Student: The target is a DUF4894 domain-containing protein from Pseudothermotoga: MVAHKGRLWWVGRSGELLEVARTQDVLSKAYVSGLEIVNARLDESSLHLIEKLKPALDSLYIVEVIPNEKRVMLLKGVSLRFNDWEDLLRNLQALPEAIKRMEPRGEYFLSPQGLFYKLRGGDDEKR

The starting minibinder is: MKLTYEEKELMVDHFMSMPKKRRKEILDNMSDEEARELYQLVKDVYKLPDDMSLEEFKEWAINN

Modelled complex:
Amino acid sequence: MVAHKGRLWWVGRSGELLEVARTQDVLSKAYVSGLEIVNARLDESSLHLIEKLKPALDSLYIVEVIPNEKRVMLLKGVSLRFNDWEDLLRNLQALPEAIKRMEPRGEYFLSPQGLFYKLRGGDDEKR
Amino acid sequence: MKLTYEEKELMVDHFMSMPKKRRKEILDNMSDEEARELYQLVKDVYKLPDDMSLEEFKEWAINN
């Protein structure tokens, strides 16, 4: 799913916006925000990025993917930042246990070595 | 729909983990029927009052 004009959209193989996601998918599937969409279509670079990030988009623990910020929103309202998408992709299997130890609504950094560092505690963030 | 409590918790956690701006956009585009269904899920997990109006629920959902 991709965010466009206040809705979440399913995307076709060629990058075309196919249909608005149903509520069940909105509440259970990751979406990508911050992509440029012209004439109801993603450009080739955005489509390539979505395909690269498919394993992250299929994760049960990821809510939002923000490509222009190297950042994802996880369950528990947690923000996770990293330097490269490959750092996230290599460590997707670590997310279930890592999230258990994270403070709700906290901000964390994932290192190239696969270590999770707290940047900000959940008590400092009002959502 | 028929969901386990754990599935309800995950769906509610998923929605409430979105940024407030995104939650507002989603709620603004929901039908009243969809919004009532979401309220029931969130209510069961967060133990909200049984008598909230949809407007009260939507305001709660974008401020929490």
């Amino acid at each position: 799913m991709v965010a466009h004009k206040g809705r979440l959209w399913w995307v076709g193989r060629s990058g075309e916006l196919l249909e608005v996601a149903r509520t069940q998918d909105v509440l259970s599937k990751a979406y990508v925000s911050g992509l440029e969409i012209v004439n109801a279509r993603l450009d080739e670079s955005s489509l390539h990025l979505i395909e690269k990030l498919k394993p992250a988009l299929d994760s049960l623990y990821i809510v939002e993917v923000i490509p222009n910020e190297k950042r994802v929103m996880l369950l528990k309202g947690v923000s996770l930042r990293f330097n490269d998408w490959e750092d996230l992709l290599r460590n997707l299997q670590a997310l279930p246990e890592a999230i258990k130890r994270m403070e709700p609504r906290g901000e964390y950094f994932l290192s190239p070595q696969g270590l999770f560092y707290k940047l900000r505690g959940g008590d400092d963030e009002k959502r | 729909m028929k969901l386990t409590y754990e599935e309800k918790e995950l769906m509610v956690d998923h929605f409430m983990s979105m940024p407030k701006k995104r939650r507002k956009e989603i709620l603004d585009n929901m039908s009243d029927e969809e919004a009532r269904e979401l309220y029931q899920l969130v209510k069961d997990v967060y133990k909200l009052p049984d008598d909230m109006s949809l407007e009260e629920f939507k305001e709660w959902a974008i401020n929490n």

Tutor: Every structure and outcome here is a computed prediction, with no measurement behind it.

Student: Binder Lys20 rests against target Arg127, which binder Asn64 only grazes, while binder Asn63 has no lasting contact. Could K20E, N63Q and N64D give a tighter hold?

Tutor: No, the predicted hold is looser, so the starting design stays. Binder Asp64 forms a salt bridge with target Arg105, but binder Glu20 and Gln63 have no steady partner. The packing lost at position 20 may outweigh the new bridge.

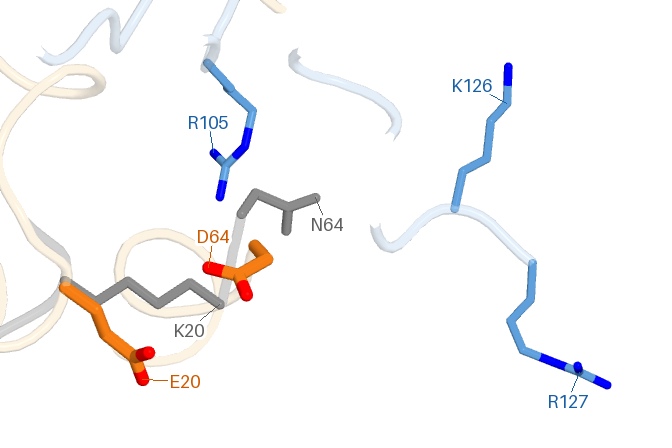
Binder changes N64D and K20E near target Arg105, Lys126 and Arg127, with old side chains gray, new ones orange and target residues blue. Dashes in these pictures mark polar contacts in a single prediction; some don't hold up in repeat predictions, and the text doesn't count them.

Student: Binder Met18 lies against target Val26 and Tyr31, binder Arg23 near the like-charged target Arg127, and binder Glu25 on target Gly6. Before I order M18Y, R23Q and E25F, do they hurt binding?

Tutor: Yes, predicted binding suffers badly. The mutant cannot be placed reliably on the target, so no contacts explain the loss.

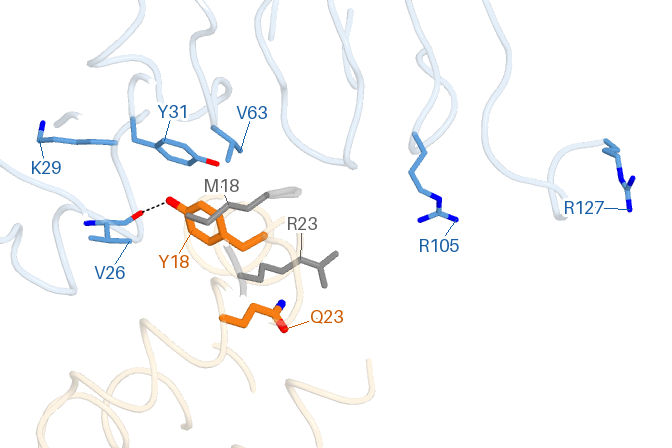
Binder changes M18Y and R23Q near target Val26, Tyr31 and Arg127.

Student: Binder Leu10 grazes target Leu75, binder Pro19 meets target Glu64, and binder Met30 brushes target Thr23. Is the L10Y, P19R, M30F mutant stronger or weaker than the running best?

Tutor: Stronger, as modelled, and it becomes the running best. Binder Tyr10 contacts target Ser28 and Leu75 and hydrogen-bonds to the Leu60 backbone. Binder Arg19 forms salt bridges with target Glu64 and Glu69, bonds to Ser33 and lies along Ile66 and Met73, though near the positive Arg71. Both new side chains probably help by reaching polar partners their predecessors cannot bond with.

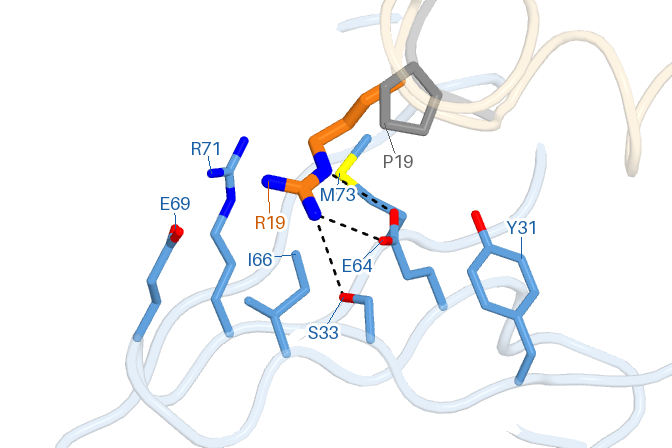
Binder change P19R among target Ser33, Glu64, Glu69 and Arg71.

Student: Binder Met1 touches target Gln24, binder Asp13 contacts target Leu75 and bonds to the Lys76 backbone, and binder Glu34 pairs with target Arg7. What is the net effect of M1L, D13R and E34K?

Tutor: No net effect is predicted, and they are not kept. Binder Leu1 loses contact, Arg13 only skims target Leu75, and binder Lys34 bonds to target Thr23. The old contacts may be dispensable, or offset by new backbone hydrogen bonds elsewhere.

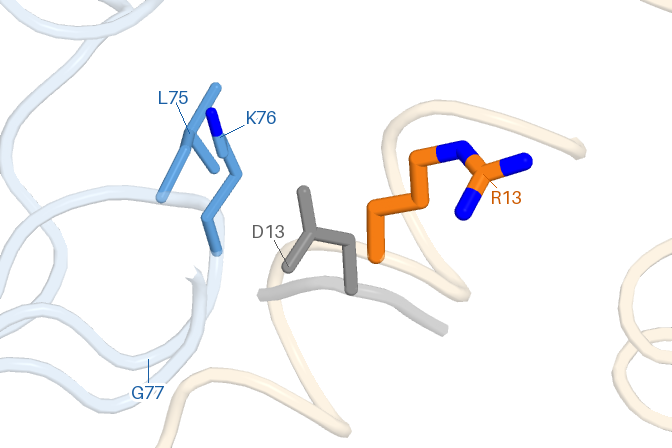
Binder change D13R beside target Leu75, Lys76 and Gly77.

Student: Binder Tyr10 bonds to target Leu60, binder Met11 touches target Gln24 and Leu27, and binder Met18 covers target Val26 and Tyr31. Characterise the outcome of Y10H, M11A and M18Y.

Tutor: Computed binding is about unchanged, so the running best stands. Binder His10 preserves the backbone bond, while Ala11 retains only target Leu27. Binder Tyr18 adds target Leu8, Val63 and a bond to the Val26 backbone, perhaps compensating. Tyrosine can therefore fit at 18, at least in this company.

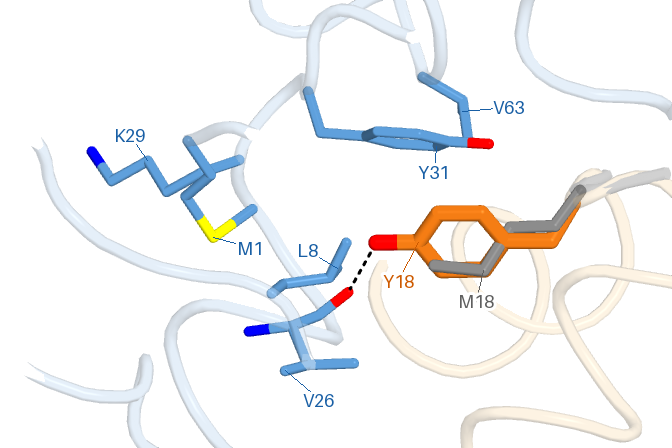
Binder change M18Y among target Leu8, Val26, Tyr31 and Val63.

Student: Binder Ser17 bonds to the backbone of target Leu74, Lys76 and Gly77, with binder Tyr10 and Met11 placed as before. Could Y10F, M11N and S17A tighten the hold?

Tutor: No, a looser hold is expected. Binder Phe10 and Ala17 still touch the target, but neither has a hydroxyl, and their backbone bonds vanish, as do binder Asp13's contacts. That is a plausible cause, though M11N may contribute.

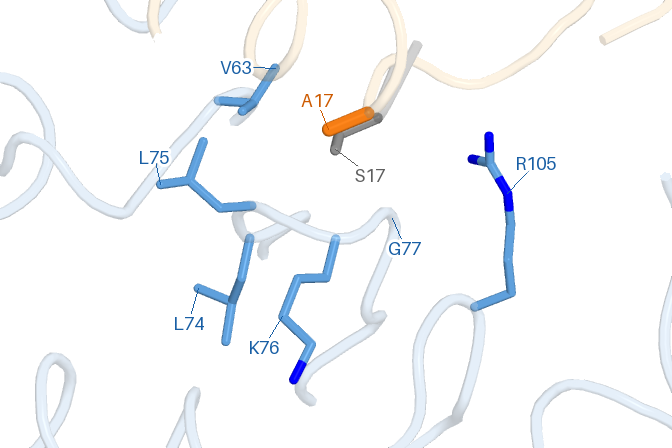
Binder change S17A beside target Leu74, Leu75, Lys76 and Gly77.

Student: Binder Ile26 sits against target Leu8 and Val26, while binder Tyr10 and Glu34 engage target Leu60 and Arg7 respectively. Would Y10E, I26L and E34G hurt binding?

Tutor: Yes, binding suffers in the prediction. Binder Glu10 and Gly34 make no lasting contact, and Leu26 keeps only target Leu8. Glutamate probably suits the leucine-lined patch at position 10 poorly, and glycine may loosen the binder's third helix.

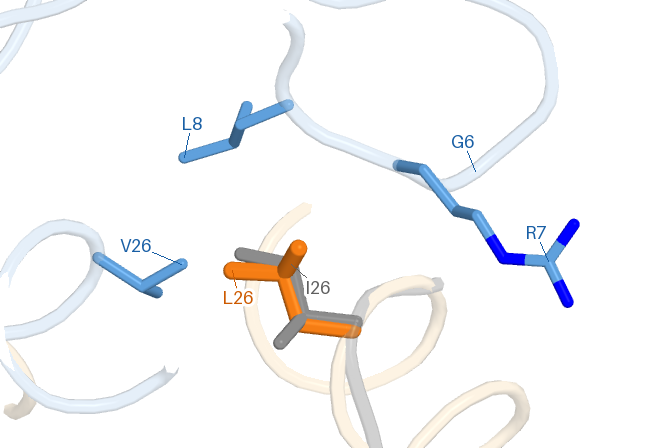
Binder change I26L near target Arg7, Leu8 and Val26.

Student: In the binder's second helix, Arg22 leans on target Tyr31, and Ile26 on target Leu8 and Val26. Is the R22M, I26L mutant stronger or weaker?

Tutor: It is predicted to be stronger, and both changes carry forward. Binder Met22 contacts target Ala3 and Tyr31, while binder Leu26 shifts to target Arg7. An uncharged, flexible side chain likely suits the surface around that tyrosine, although the two changes are not separated.

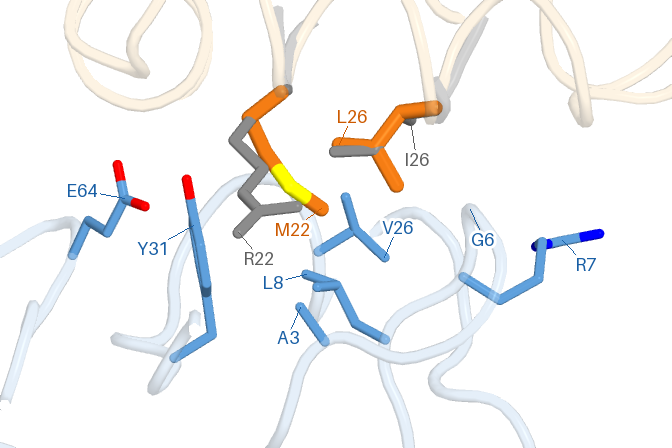
Binder changes R22M and I26L near target Ala3, Arg7 and Tyr31.

Student: Binder Asp13 engages target Leu75 and Lys76. Binder Leu38 presses on target Leu27, which binder Leu41 just reaches. What is the net effect of D13E, L38F and L41A?

Tutor: A large net loss in predicted binding. Binder Glu13 and Phe38 keep the same partners and Ala41 has none, which hardly explains so much. Reshaping the third helix may disturb the binder's core, since its Ser17, Met18 and Arg19 also lose contacts.

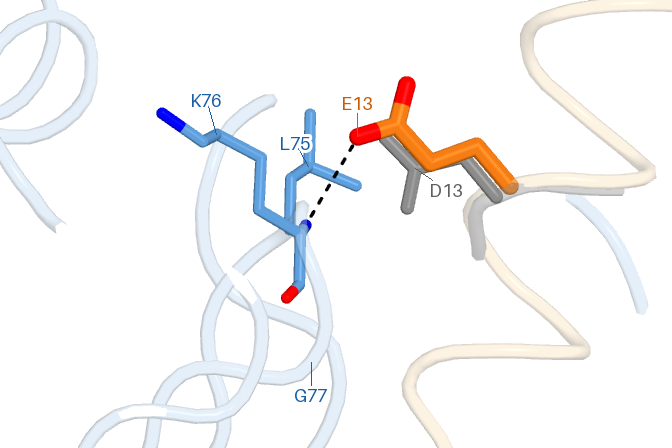
Binder change D13E beside target Leu75, Lys76 and Gly77.

Student: Binder His14 nestles among target Leu27, Ser28, Lys29 and Val63, bonding to the Lys29 backbone. Binder Asn29 touches target Gly6 and Arg7, and binder Asp13 is as before. How would you characterise D13N, H14F and N29K?

Tutor: Modelled binding is impaired. Binder Asn13 and Lys29 preserve their contacts. Binder Phe14 fills the histidine's site but cannot make its hydrogen bond, and binder Ser17 loses its bond to target Leu74. A ring alone seems insufficient here.

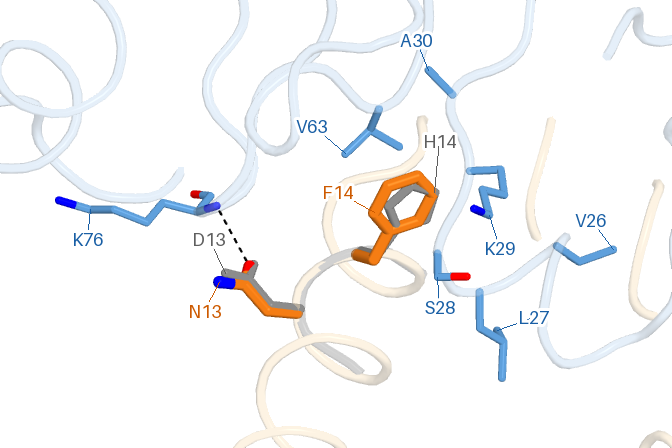
Binder changes H14F and D13N near target Leu27, Lys29, Val63 and Lys76.

Student: Binder Lys21 has no steady partner, while binder Met22 and Leu38 meet target Tyr31 and Leu27 respectively. Could K21E, M22R and L38I give a tighter hold?

Tutor: No, the computed hold is looser. Binder Glu21 stays out of contact and Ile38 adds target Thr23. Binder Arg22 keeps target Tyr31 but loses Ala3, which fits a preference for methionine without proving it.

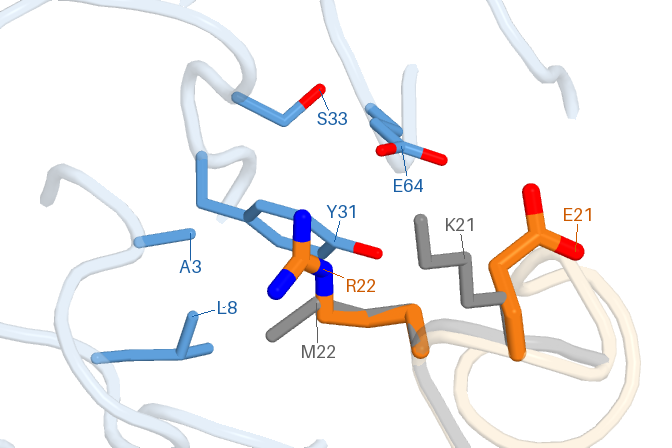
Binder changes M22R and K21E near target Ala3 and Tyr31.

Student: Binder Leu3, Gln40 and Ile62 make no lasting target contact. Before I order L3Y, Q40S and I62V, do they hurt binding?

Tutor: No, they are predicted to help, giving a new running best. Binder Tyr3 merely brushes target Gln24, and the other two remain off the interface. The contacts do not explain this gain.

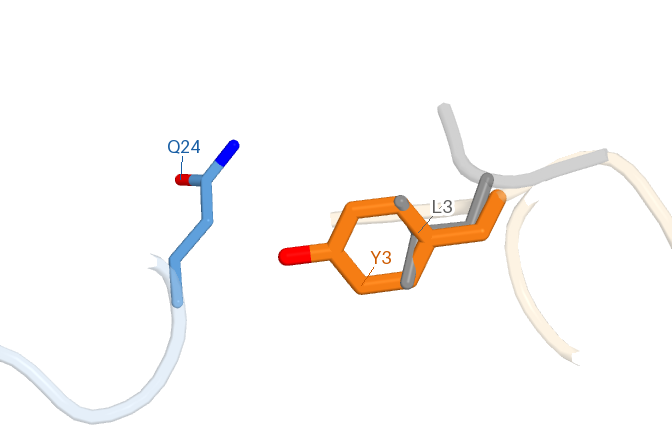
Binder change L3Y near target Gln24.

Student: Binder Asp13 and His14 bond to the backbone at target Lys76 and Lys29 respectively. Is the D13W, H14E mutant stronger or weaker?

Tutor: Far weaker, by prediction. Binder Trp13 loses its bond and only skims target Leu75. Binder Glu14 still bonds to the backbone, but puts a negative charge against target Leu27 and Val63. Burying that charge may be costly, as may accommodating the tryptophan.

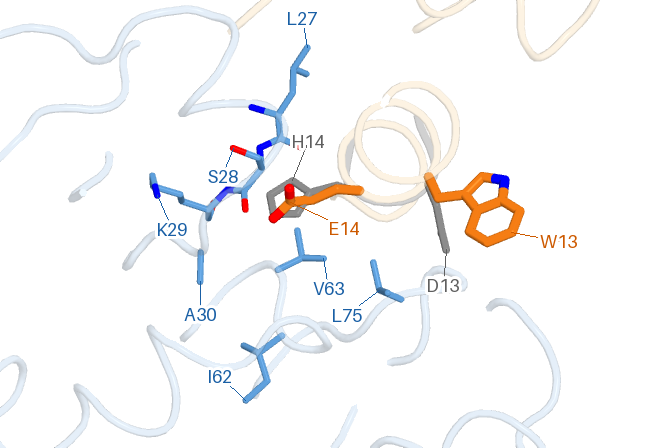
Binder changes H14E and D13W near target Leu27, Lys29, Val63 and Leu75.

Student: Binder Arg19 bridges to target Glu64 and Glu69, and binder Glu25 grazes target Gly6. What is the net effect of R19Q and E25M?

Tutor: Essentially none is predicted, so neither is adopted. Binder Gln19 hydrogen-bonds to target Glu64 and Arg71 and still lies along Ile66 and Met73, while binder Met25 settles on target Gly6. Hydrogen bonds and relief of charge repulsion may make up for the salt bridges.

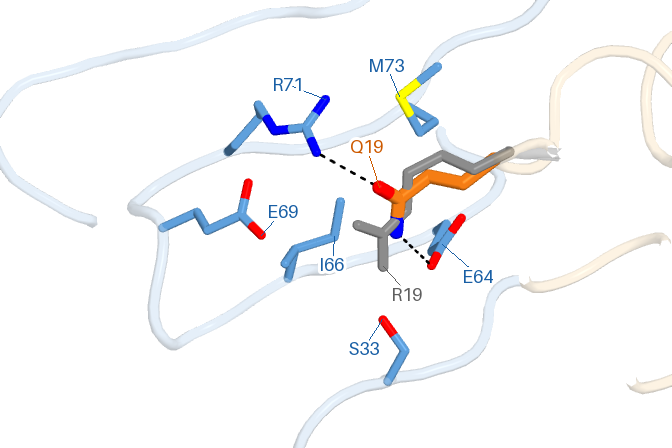
Binder change R19Q among target Glu64, Ile66, Arg71 and Met73.

Student: Binder Lys20 now lacks a steady partner, while binder Leu38 touches target Leu27 firmly and binder Leu41 does so faintly. Characterise the outcome of K20R, L38V and L41I.

Tutor: Expected binding is about unchanged, and the running best stays. Binder Val38 and Ile41 reproduce the old contacts, while Arg20 approaches the like-charged target Arg105. These positions in the third helix seem to tolerate modest aliphatic swaps.

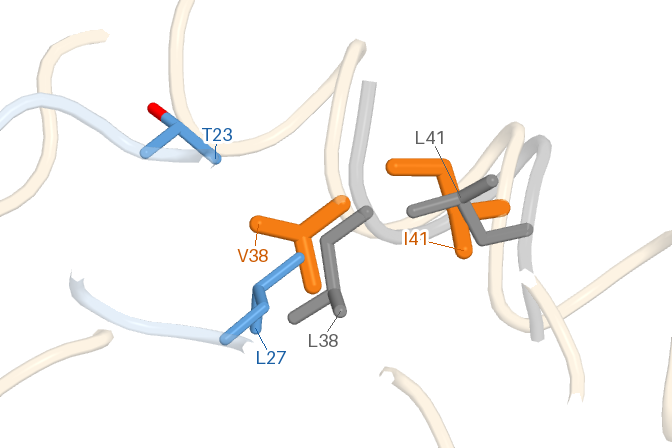
Binder changes L38V and L41I near target Thr23 and Leu27.

Student: Binder Ser17 bonds to target Leu74, Lys76 and Gly77, while binder Asn29 and Glu34 both engage target Arg7. Could S17D, N29P and E34D tighten the hold?

Tutor: No, the predicted hold is much looser. Binder Asp17 loses the bond to target Leu74, and nearby binder Asp13 lets go, perhaps through charge repulsion. Binder Pro29 and Asp34 give up the hydrogen bond and salt bridge to target Arg7. Proline may also distort the second helix.

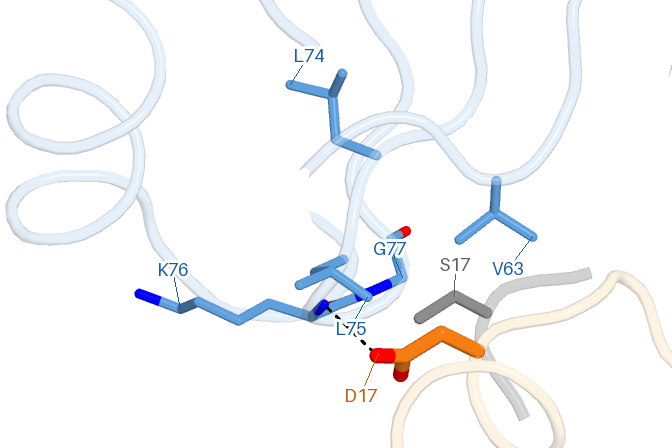
Binder change S17D beside target Leu74, Leu75, Lys76 and Gly77.

Student: Binder Tyr3 brushes target Gln24, binder Tyr10 contacts target Ser28, Leu60 and Leu75, and binder Met22 rests on target Tyr31. Would Y3A, Y10L and M22R hurt binding?

Tutor: Yes, modelled binding suffers. Binder Ala3 loses contact and Arg22 still meets target Tyr31. Binder Leu10 only grazes the target and cannot bond to its Leu60 backbone, which is probably part of the cost.

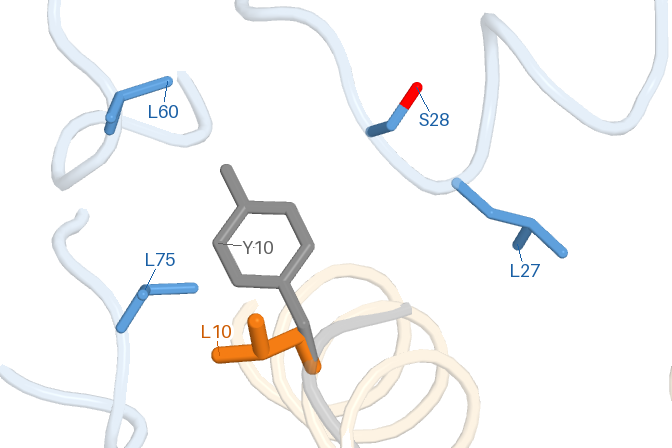
Binder change Y10L among target Leu27, Ser28, Leu60 and Leu75.

Student: Binder Asp13 engages target Leu75 and Lys76, binder Leu26 touches target Arg7 and Leu8, and binder Phe30 skims target Val26. Is the D13G, L26V, F30M mutant stronger or weaker?

Tutor: Weaker, as computed. Binder Gly13 loses contact, position 26 shifts onto target Val26, and binder Ser17 and Arg19 shed some polar contacts. Since the D13R mutant loses the same bond at 13 without a net penalty, glycine's flexibility in the first helix or the smaller side chain at 26 may matter more.

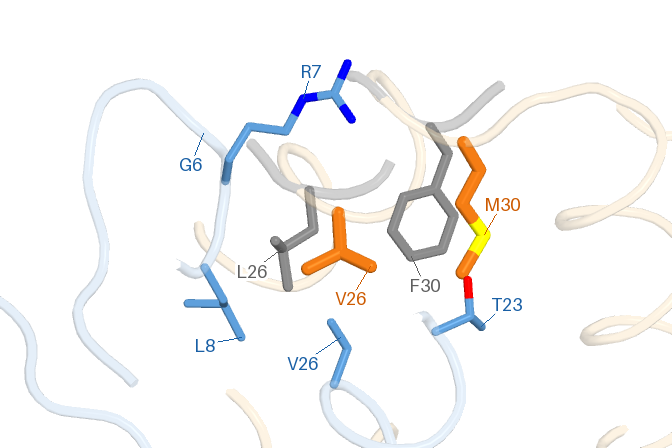
Binder changes L26V and F30M near target Arg7, Leu8, Thr23 and Val26.

Student: Which design is best overall?

Tutor: The one carrying L3Y, L10Y, P19R, R22M, I26L, M30F, Q40S and I62V. It has a confidently modelled interface and is predicted to bind far better than the start: MKYTYEEKEYMVDHFMSMRKKMRKELLDNFSDEEARELYSLVKDVYKLPDDMSLEEFKEWAVNN

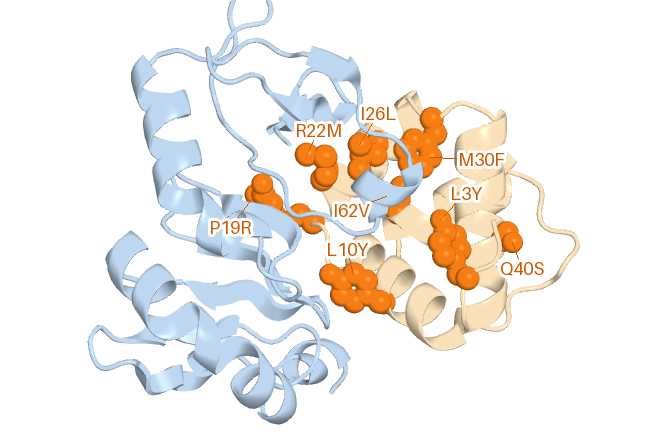
The whole final complex, with the target pale blue, the binder pale orange and side chains that differ from the start as orange spheres.

Student: What does this target want from a binder?

Tutor: Every mutant combines changes, so preferences at single positions are inferences. In the binder's first helix, the predictions favor side chains that both fit snugly and hydrogen-bond to the target's backbone: tyrosine or perhaps histidine at 10, histidine at 14 and serine at 17.

At binder position 19 they favor a long polar side chain, arginine or glutamine, reaching target Glu64. They also favor methionine at 22 against target Tyr31, and retain nonpolar cover of target Val26 and Leu27 by binder Phe15, Met18 and an aliphatic residue at 38.

They argue against acidic side chains at binder positions 10, 14 and 17, or removing the hydrogen-bonding groups there. Glycine or proline in the helices also appears in mutants with weaker predicted binding, as does a bulky ring at 38 paired with alanine at 41.